Designing a minibinder against a RidA family protein

Our target is a RidA family protein from a Gammaproteobacteria bacterium. Its site combines a helical stretch, which presents aromatic side chains, with neighbouring loops.

Here is the target: MAIKTIVRGSGKFLYDNFHFSEAVESDGFLLCSGIIGTGQEGKVPDDIREEFDNAWSNIISLLKEAGADASHIAEYTSYHVGLQADMAAFMEVRDKYLREPWPAWTAIGITELAVPGAHVEIRVTAKLP

And here is the starting binder, 87 residues long: GYADLTAGLRSSINLIRNLRGRSAKMYRRLANNLIDYIREILEEVLDSGVDSEEVREFIRVLKEMIAILKEDLKEHRKEQKEKKENQ

Here is the predicted structure of the unmutated complex.
């Protein structure tokens, strides 16, 4: 069975040149590439809570493209630059988007992300309706 | 919409610019490929024949992005030439 790719607008450039899809559908699951807190100007904002809001908003947008929403998230991993300092703020922002039943979660501290100034990248797996 | 596409293209420009000092060959290839991709979008918009304030602003932004990338490439070539002359 072929994997169905999700490649939106500007994602085509990344697909053709960096060789990844924004997400793939396989066996009833949506497997998402990591998402960062890029805003409308194409940059990660300086305000950490705004960055985290952007990251979750961008996740919701991707899920919506696949006919899903936050309730379909089965698990996610958050990769953090400065995890211990940011954990409380991250959880506060996340709780604006997630509800029970709570998905599986891994939070891990890392040295850096590909985009300068980014503090979080979130990888999501969703069970499609 | 045009706003989501514009934001994604800007993000791609920023990502490529991060490679500028790390891999000259890869930066040049990706920057040229992004210019070509933006040109394809620009051609499609122009060929559509739609003339509105929204479309005119989108065209302006696309042309600006191409100009930024071309200037970055020009500056990068100067930097690479200077590095060779200093070796």
């Amino acid at each position: 069975m072929a994997i169905k790719t999700i490649v939106r607008g500007s994602g085509k450039f990344l697909y053709d040149n960096f060789h990844f899809s924004e997400a793939v559908e396989s066996d009833g699951f949506l497997l998402c590439s990591g998402i960062i807190g890029t805003g409308q100007e194409g940059k990660v904002p300086d305000d950490i809570r705004e960055e985290f809001d952007n990251a979750w908003s961008n996740i919701i947008s991707l899920l919506k493209e696949a006919g899903a929403d936050a309730s379909h998230i089965a698990e996610y991993t958050s990769y953090h630059v400065g995890l211990q300092a940011d954990m409380a703020a991250f959880m506060e922002v996340r709780d604006k988007y997630l509800r029970e039943p709570w998905p599986a979660w891994t939070a891990i501290g890392i040295t850096e992300l590909a985009v300068p100034g980014a503090h979080v990248e979130i990888r999501v797996t969703a069970k499609l309706p | 919409g045009y706003a989501d596409l514009t934001a994604g293209l800007r993000s791609s420009i920023n990502l490529i610019r991060n490679l500028r000092g790390r891999s000259a060959k890869m930066y040049r290839r990706l920057a040229n490929n992004l210019i070509d991709y933006i040109r394809e979008i620009l051609e499609e918009v122009l060929d559509s024949g739609v003339d509105s304030e929204e479309v005119r602003e989108f065209i302006r932004v696309l042309k600006e992005m191409i100009a930024i990338l071309k200037e970055d490439l020009k500056e990068h070539r100067k930097e690479q030439k200077e590095k060779k002359e200093n070796q």

The binder's first helix lies along target G9, S10, F13 and F18 and the Q40 to G42 loop, while its second meets the stretch from G9 to F18. Every structure and outcome here is computed, and none has been measured. At each step, we make substitutions in the best design so far, the parent, and compare the two.

We begin with N14→Q, and predicted binding is on par with the parent's. Binder N14, in the first helix, hydrogen-bonds to the backbone of target G42. The longer glutamine only grazes G42 and K43, yet losing that bond has no evident cost here. We keep the parent.

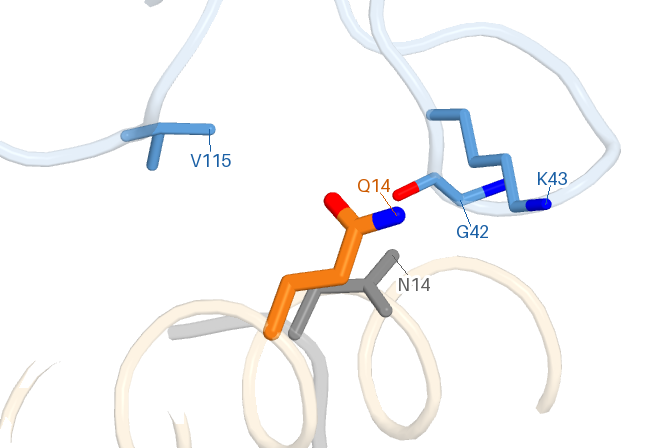
N14→Q near target G42, K43 and V115, with the old side chain gray, the new one orange and target residues blue. Dashes in these pictures mark polar contacts in a single prediction; some don't hold up in repeat predictions, and the text doesn't count them.

Introduced together into the second helix, L34→Y and Y37→K produce a large loss in predicted binding. In the parent, both residues rest against target F13, and Y37 also touches K12 and hydrogen-bonds to the G9 backbone. The variant cannot be placed reliably. Crowding at 34 or a lysine facing target K12 could each be responsible.

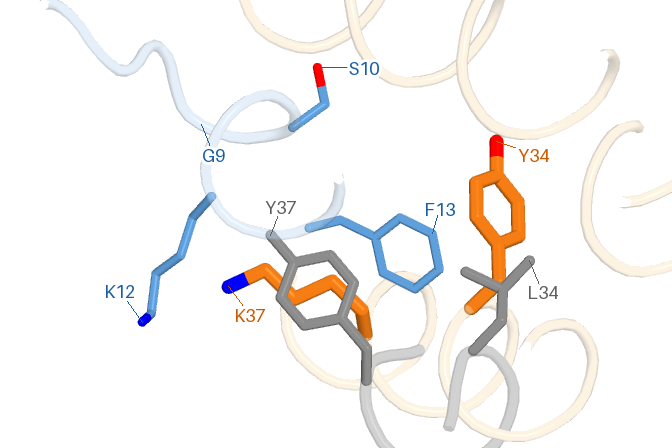
L34→Y and Y37→K beside target G9, S10, K12 and F13.

The variant with A7→L, R10→H and L30→E shows poorer predicted binding. Binder A7 and R10 meet target Q40 and E41, while L30 lies against N17 and F18. A charge beside that aromatic ring is a plausible liability, but with several changes and no dependable model of the complex, we cannot assign blame.

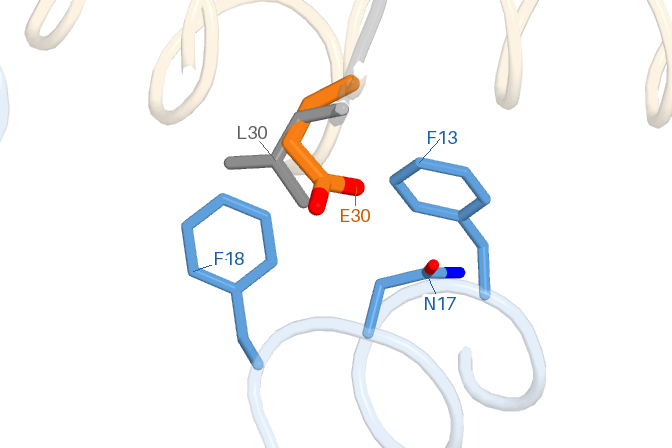
L30→E beside target F13, N17 and F18.

Here is the call for N33→K: predicted binding is down. Binder N33, in the second helix, hydrogen-bonds to target N17. The lysine's position is uncertain, but a long, charged side chain probably makes a poor stand-in for a short amide.

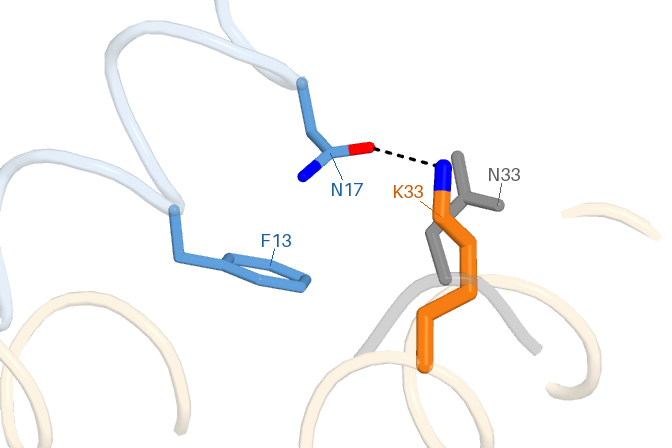
N33→K near target F13 and N17.

Let's talk about R10→H with N33→M. The pair is predicted to hurt binding, and yields no trustworthy arrangement. Histidine gives up arginine's dependable positive charge beside target E41, and methionine cannot reproduce the hydrogen bond to N17. That fits a role for N33, although the histidine may contribute.

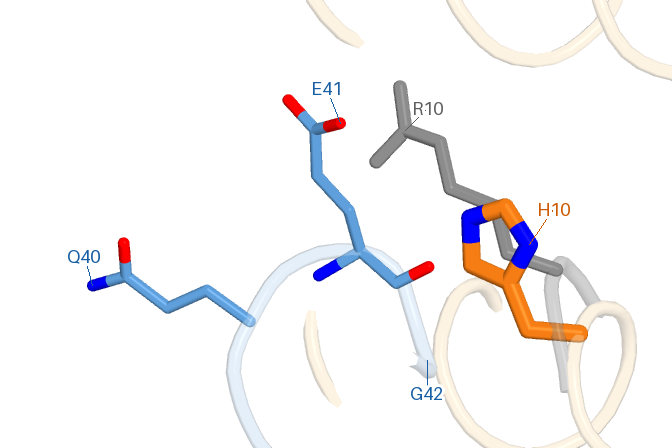
R10→H near target Q40, E41 and G42.

Next to the parent, the variant with S12→Y, L19→Q and L34→Y is predicted to bind far worse. Binder S12 and L34 both contact target F13, and L19 just brushes F18. Two tyrosines may overfill the space around F13, though the complex is too uncertain to confirm it.

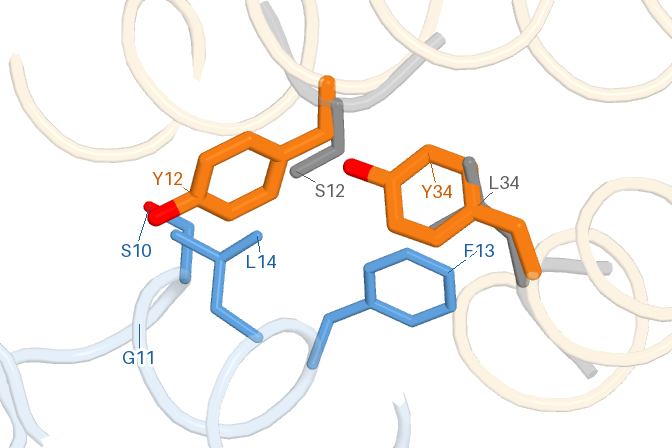
S12→Y and L34→Y around target S10, G11, F13 and L14.

After N14→H with L30→A, predicted binding is far worse than the parent's, and no convincing placement emerges. Histidine replaces the amide that bonds to target G42, while alanine removes most of the side chain covering N17 and F18. We cannot separate their effects.

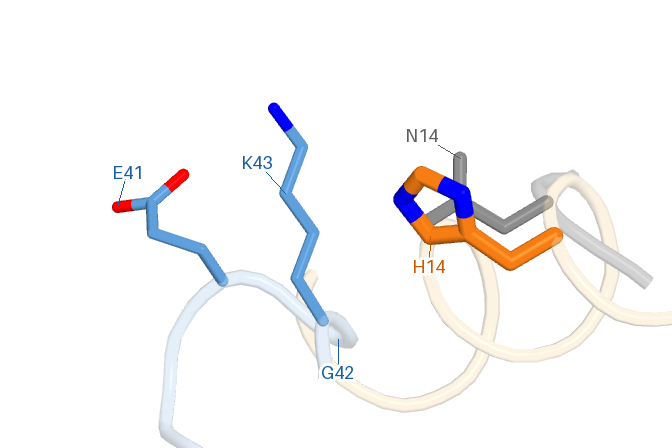
N14→H near target E41, G42 and K43.

Introduced alone, L30→Q produces a large loss in predicted binding. The new contacts are unresolved, but glutamine is roughly leucine's size and much more polar. We can infer that the patch by target F18 favors hydrophobic bulk, which glutamate and alanine also fail to supply.

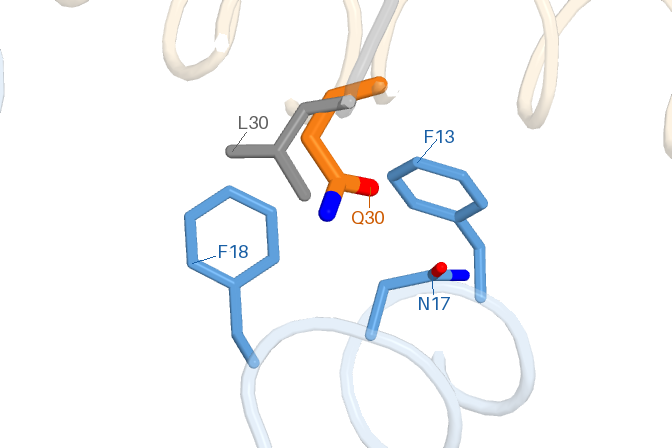
L30→Q beside target F13, N17 and F18.

The variant combining N14→Q and L30→Q shows much poorer predicted binding, again without a settled position on the target. N14→Q alone was neutral in this parent, so losing the leucine against target N17 and F18 is the likely cause.

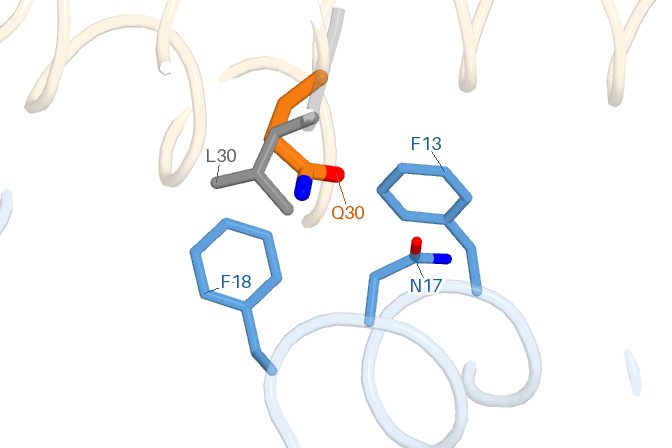
L30→Q with target F13, N17 and F18.

For S11→V, the call is that predicted binding is flat. Serine in the first helix sits against target G42, whereas valine only skims T38, G42 and V115. Binder T6 and R10 gain contacts with the E41 and G42 loop as L5, A7 and L9 lose theirs with S10 and Q40. The trade seems to cancel out, and our parent is still the starting design.

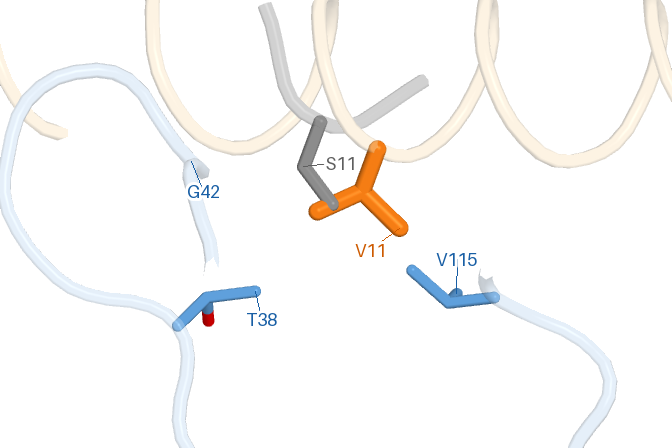
S11→V near target T38, G42 and V115.

Now consider T6→A with R10→G, a pair predicted to help binding. Binder T6 had no steady contact, but alanine meets target Q40. Glycine gives up arginine's contact with E41 and lightly touches T38 and G42. Elsewhere, binder D4 and S11 gain hydrogen bonds to target S61 and T38, and N14 reaches V115, although A7, L9 and S11 lose earlier contacts. Smaller side chains may let the helix settle differently. Both substitutions go into the new parent.

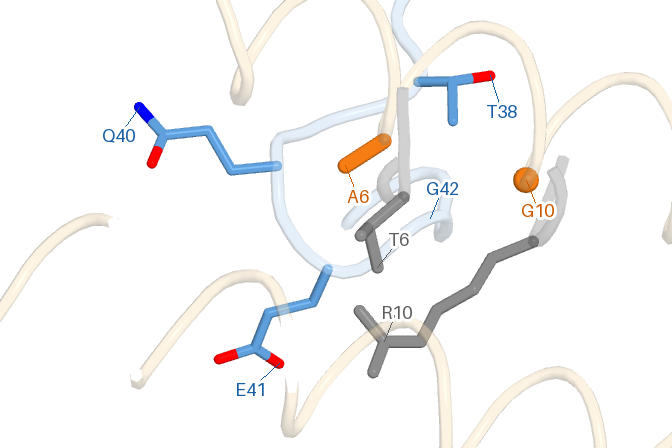
T6→A and R10→G near target T38, Q40, E41 and G42.

Against this parent, the G10→Y variant is predicted to bind about equally well. Tyrosine restores contact with target E41, but the new interactions with S61, T38 and V115 disappear. So position 10 need not be small: a large residue apparently offsets what it displaces. Glycine stays.

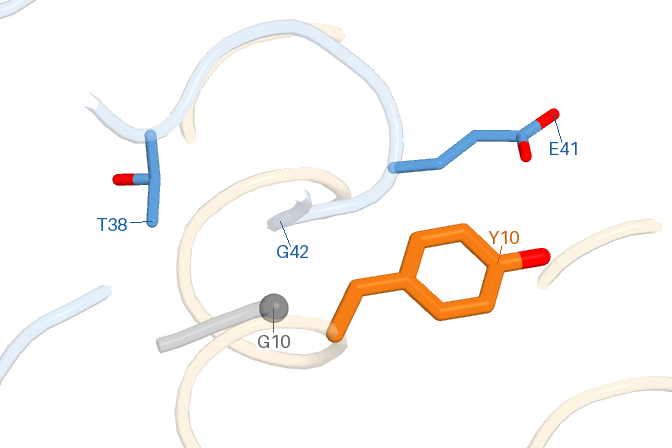
G10→Y near target T38, E41 and G42.

With A3→Y, A7→S and E71→Q, predicted binding is better than the parent's. At binder position 3, alanine touched target Q40, while tyrosine covers G39 as well and hydrogen-bonds to N54. At position 7, serine turns a simple contact with T38 into hydrogen bonds to its backbone and to N58. Binder L5 loses target S10, and position 71, in the third helix, has no steady contact either way. The first two changes look the likelier contributors, but none is isolated, and all three carry forward.

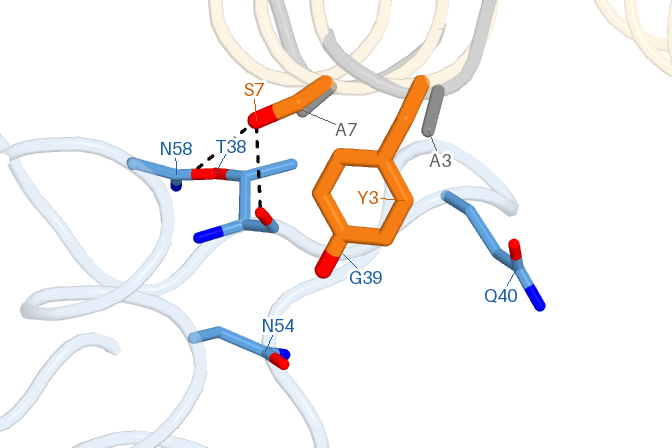
A3→Y and A7→S among target T38, G39, Q40, N54 and N58.

Introduced into that design, S7→R produces a gain in predicted binding. Arginine gives up serine's hydrogen bonds and lies along target T38, G39 and N58, despite the nearby positive charge of target R8. Binder Y3 swaps its bond to N54 for one to the Q40 backbone, while A6 and N14 lose contact with Q40 and V115. In the third helix, M65 reaches target E41, and E64 comes near that like charge. Broader packing may outweigh the repulsions. This becomes the parent.

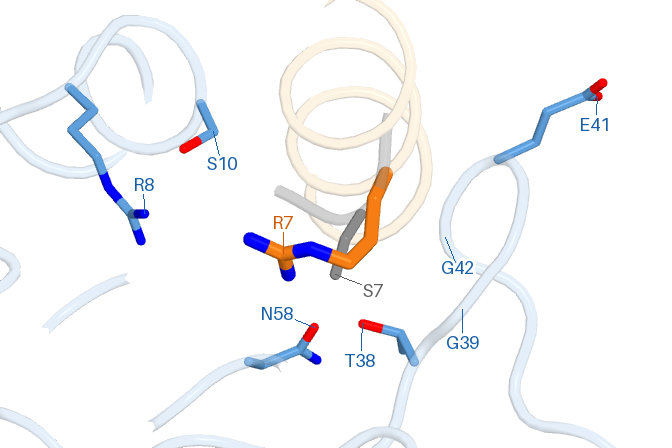
S7→R among target R8, T38, G39 and N58.

The variant with Y3→A, N14→Q and A24→D shows much poorer predicted binding. Alanine at 3 barely reaches target Q40, losing the ring's packing and its backbone hydrogen bond. Glutamine at 14 trades the G42 bond for contact with V115, and position 24 makes no steady contact before or after. Weakening two holds on the same loop could explain the drop.

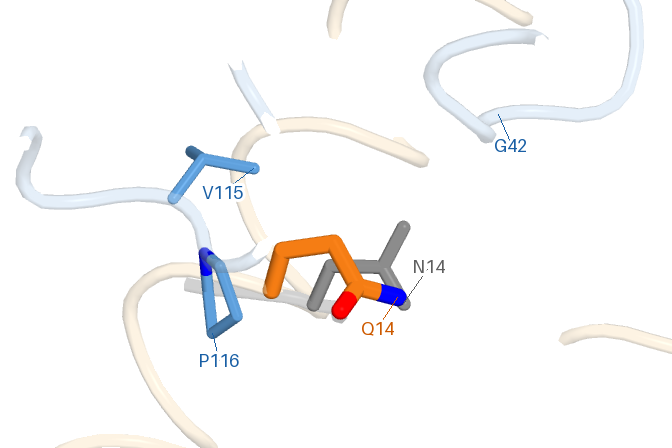
N14→Q near target G42, V115 and P116.

And the call for N14→Q with E85→K: predicted binding is down. Glutamine again leaves target G42 for V115, while position 85 has no steady contact in either form. Binder Y3 also loses its G39 contact and Q40 bond, and R7 moves away from target R8. N14→Q was neutral at the start, so its effect may depend on the surrounding residues, though we cannot exclude the lysine. The parent stays.

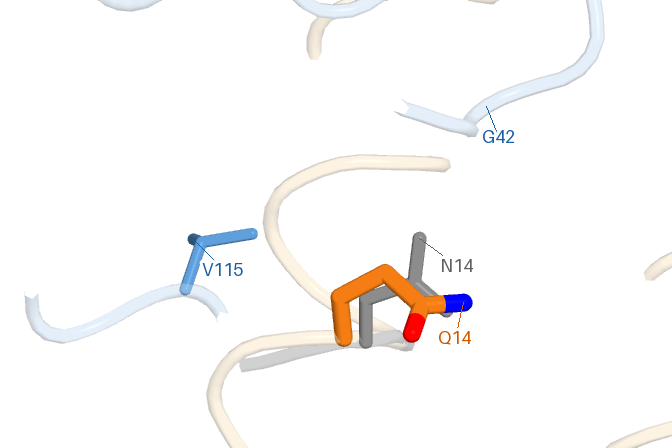
N14→Q near target G42 and V115.

The best design overall carries A3→Y, T6→A, A7→R, R10→G and E71→Q. It has a confidently modelled interface and is predicted to bind far better than the start.

Here is its sequence: GYYDLARGLGSSINLIRNLRGRSAKMYRRLANNLIDYIREILEEVLDSGVDSEEVREFIRVLKEMIAILKQDLKEHRKEQKEKKENQ

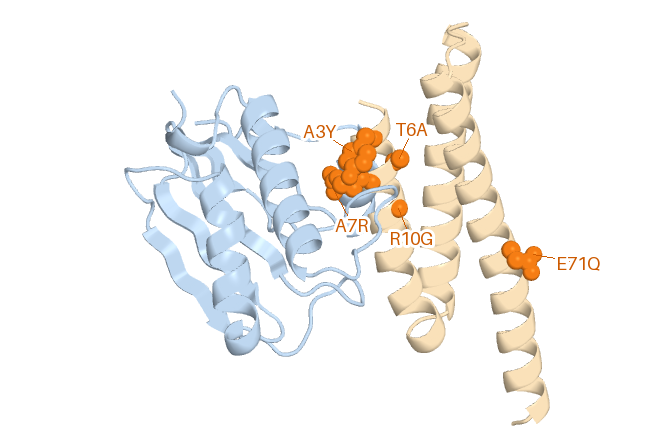
The final complex, with the target pale blue, the binder pale orange and side chains that differ from the start as orange spheres.

So what does this target want? The predictions favor a hydrophobic cover over target F13 and F18, supplied by binder L15, I16, L30 and L34, with the clearest evidence for leucine at 30. Beside it, they favor a short amide at 33 for target N17, and keeping Y37 against G9 and K12.

Along the target's T38 to G42 loop, they favor an aromatic residue at binder position 3, arginine at 7 and, more tentatively, asparagine at 14. Binder D4 pairs with target R8 in the final model, though it was never varied. Positions 10 and 11 tolerate some change. The predictions argue against polar residues at 30 and lysine at 33 and, from combined substitutions only, against crowding target F13 with tyrosines or trimming binder Y3 to alanine.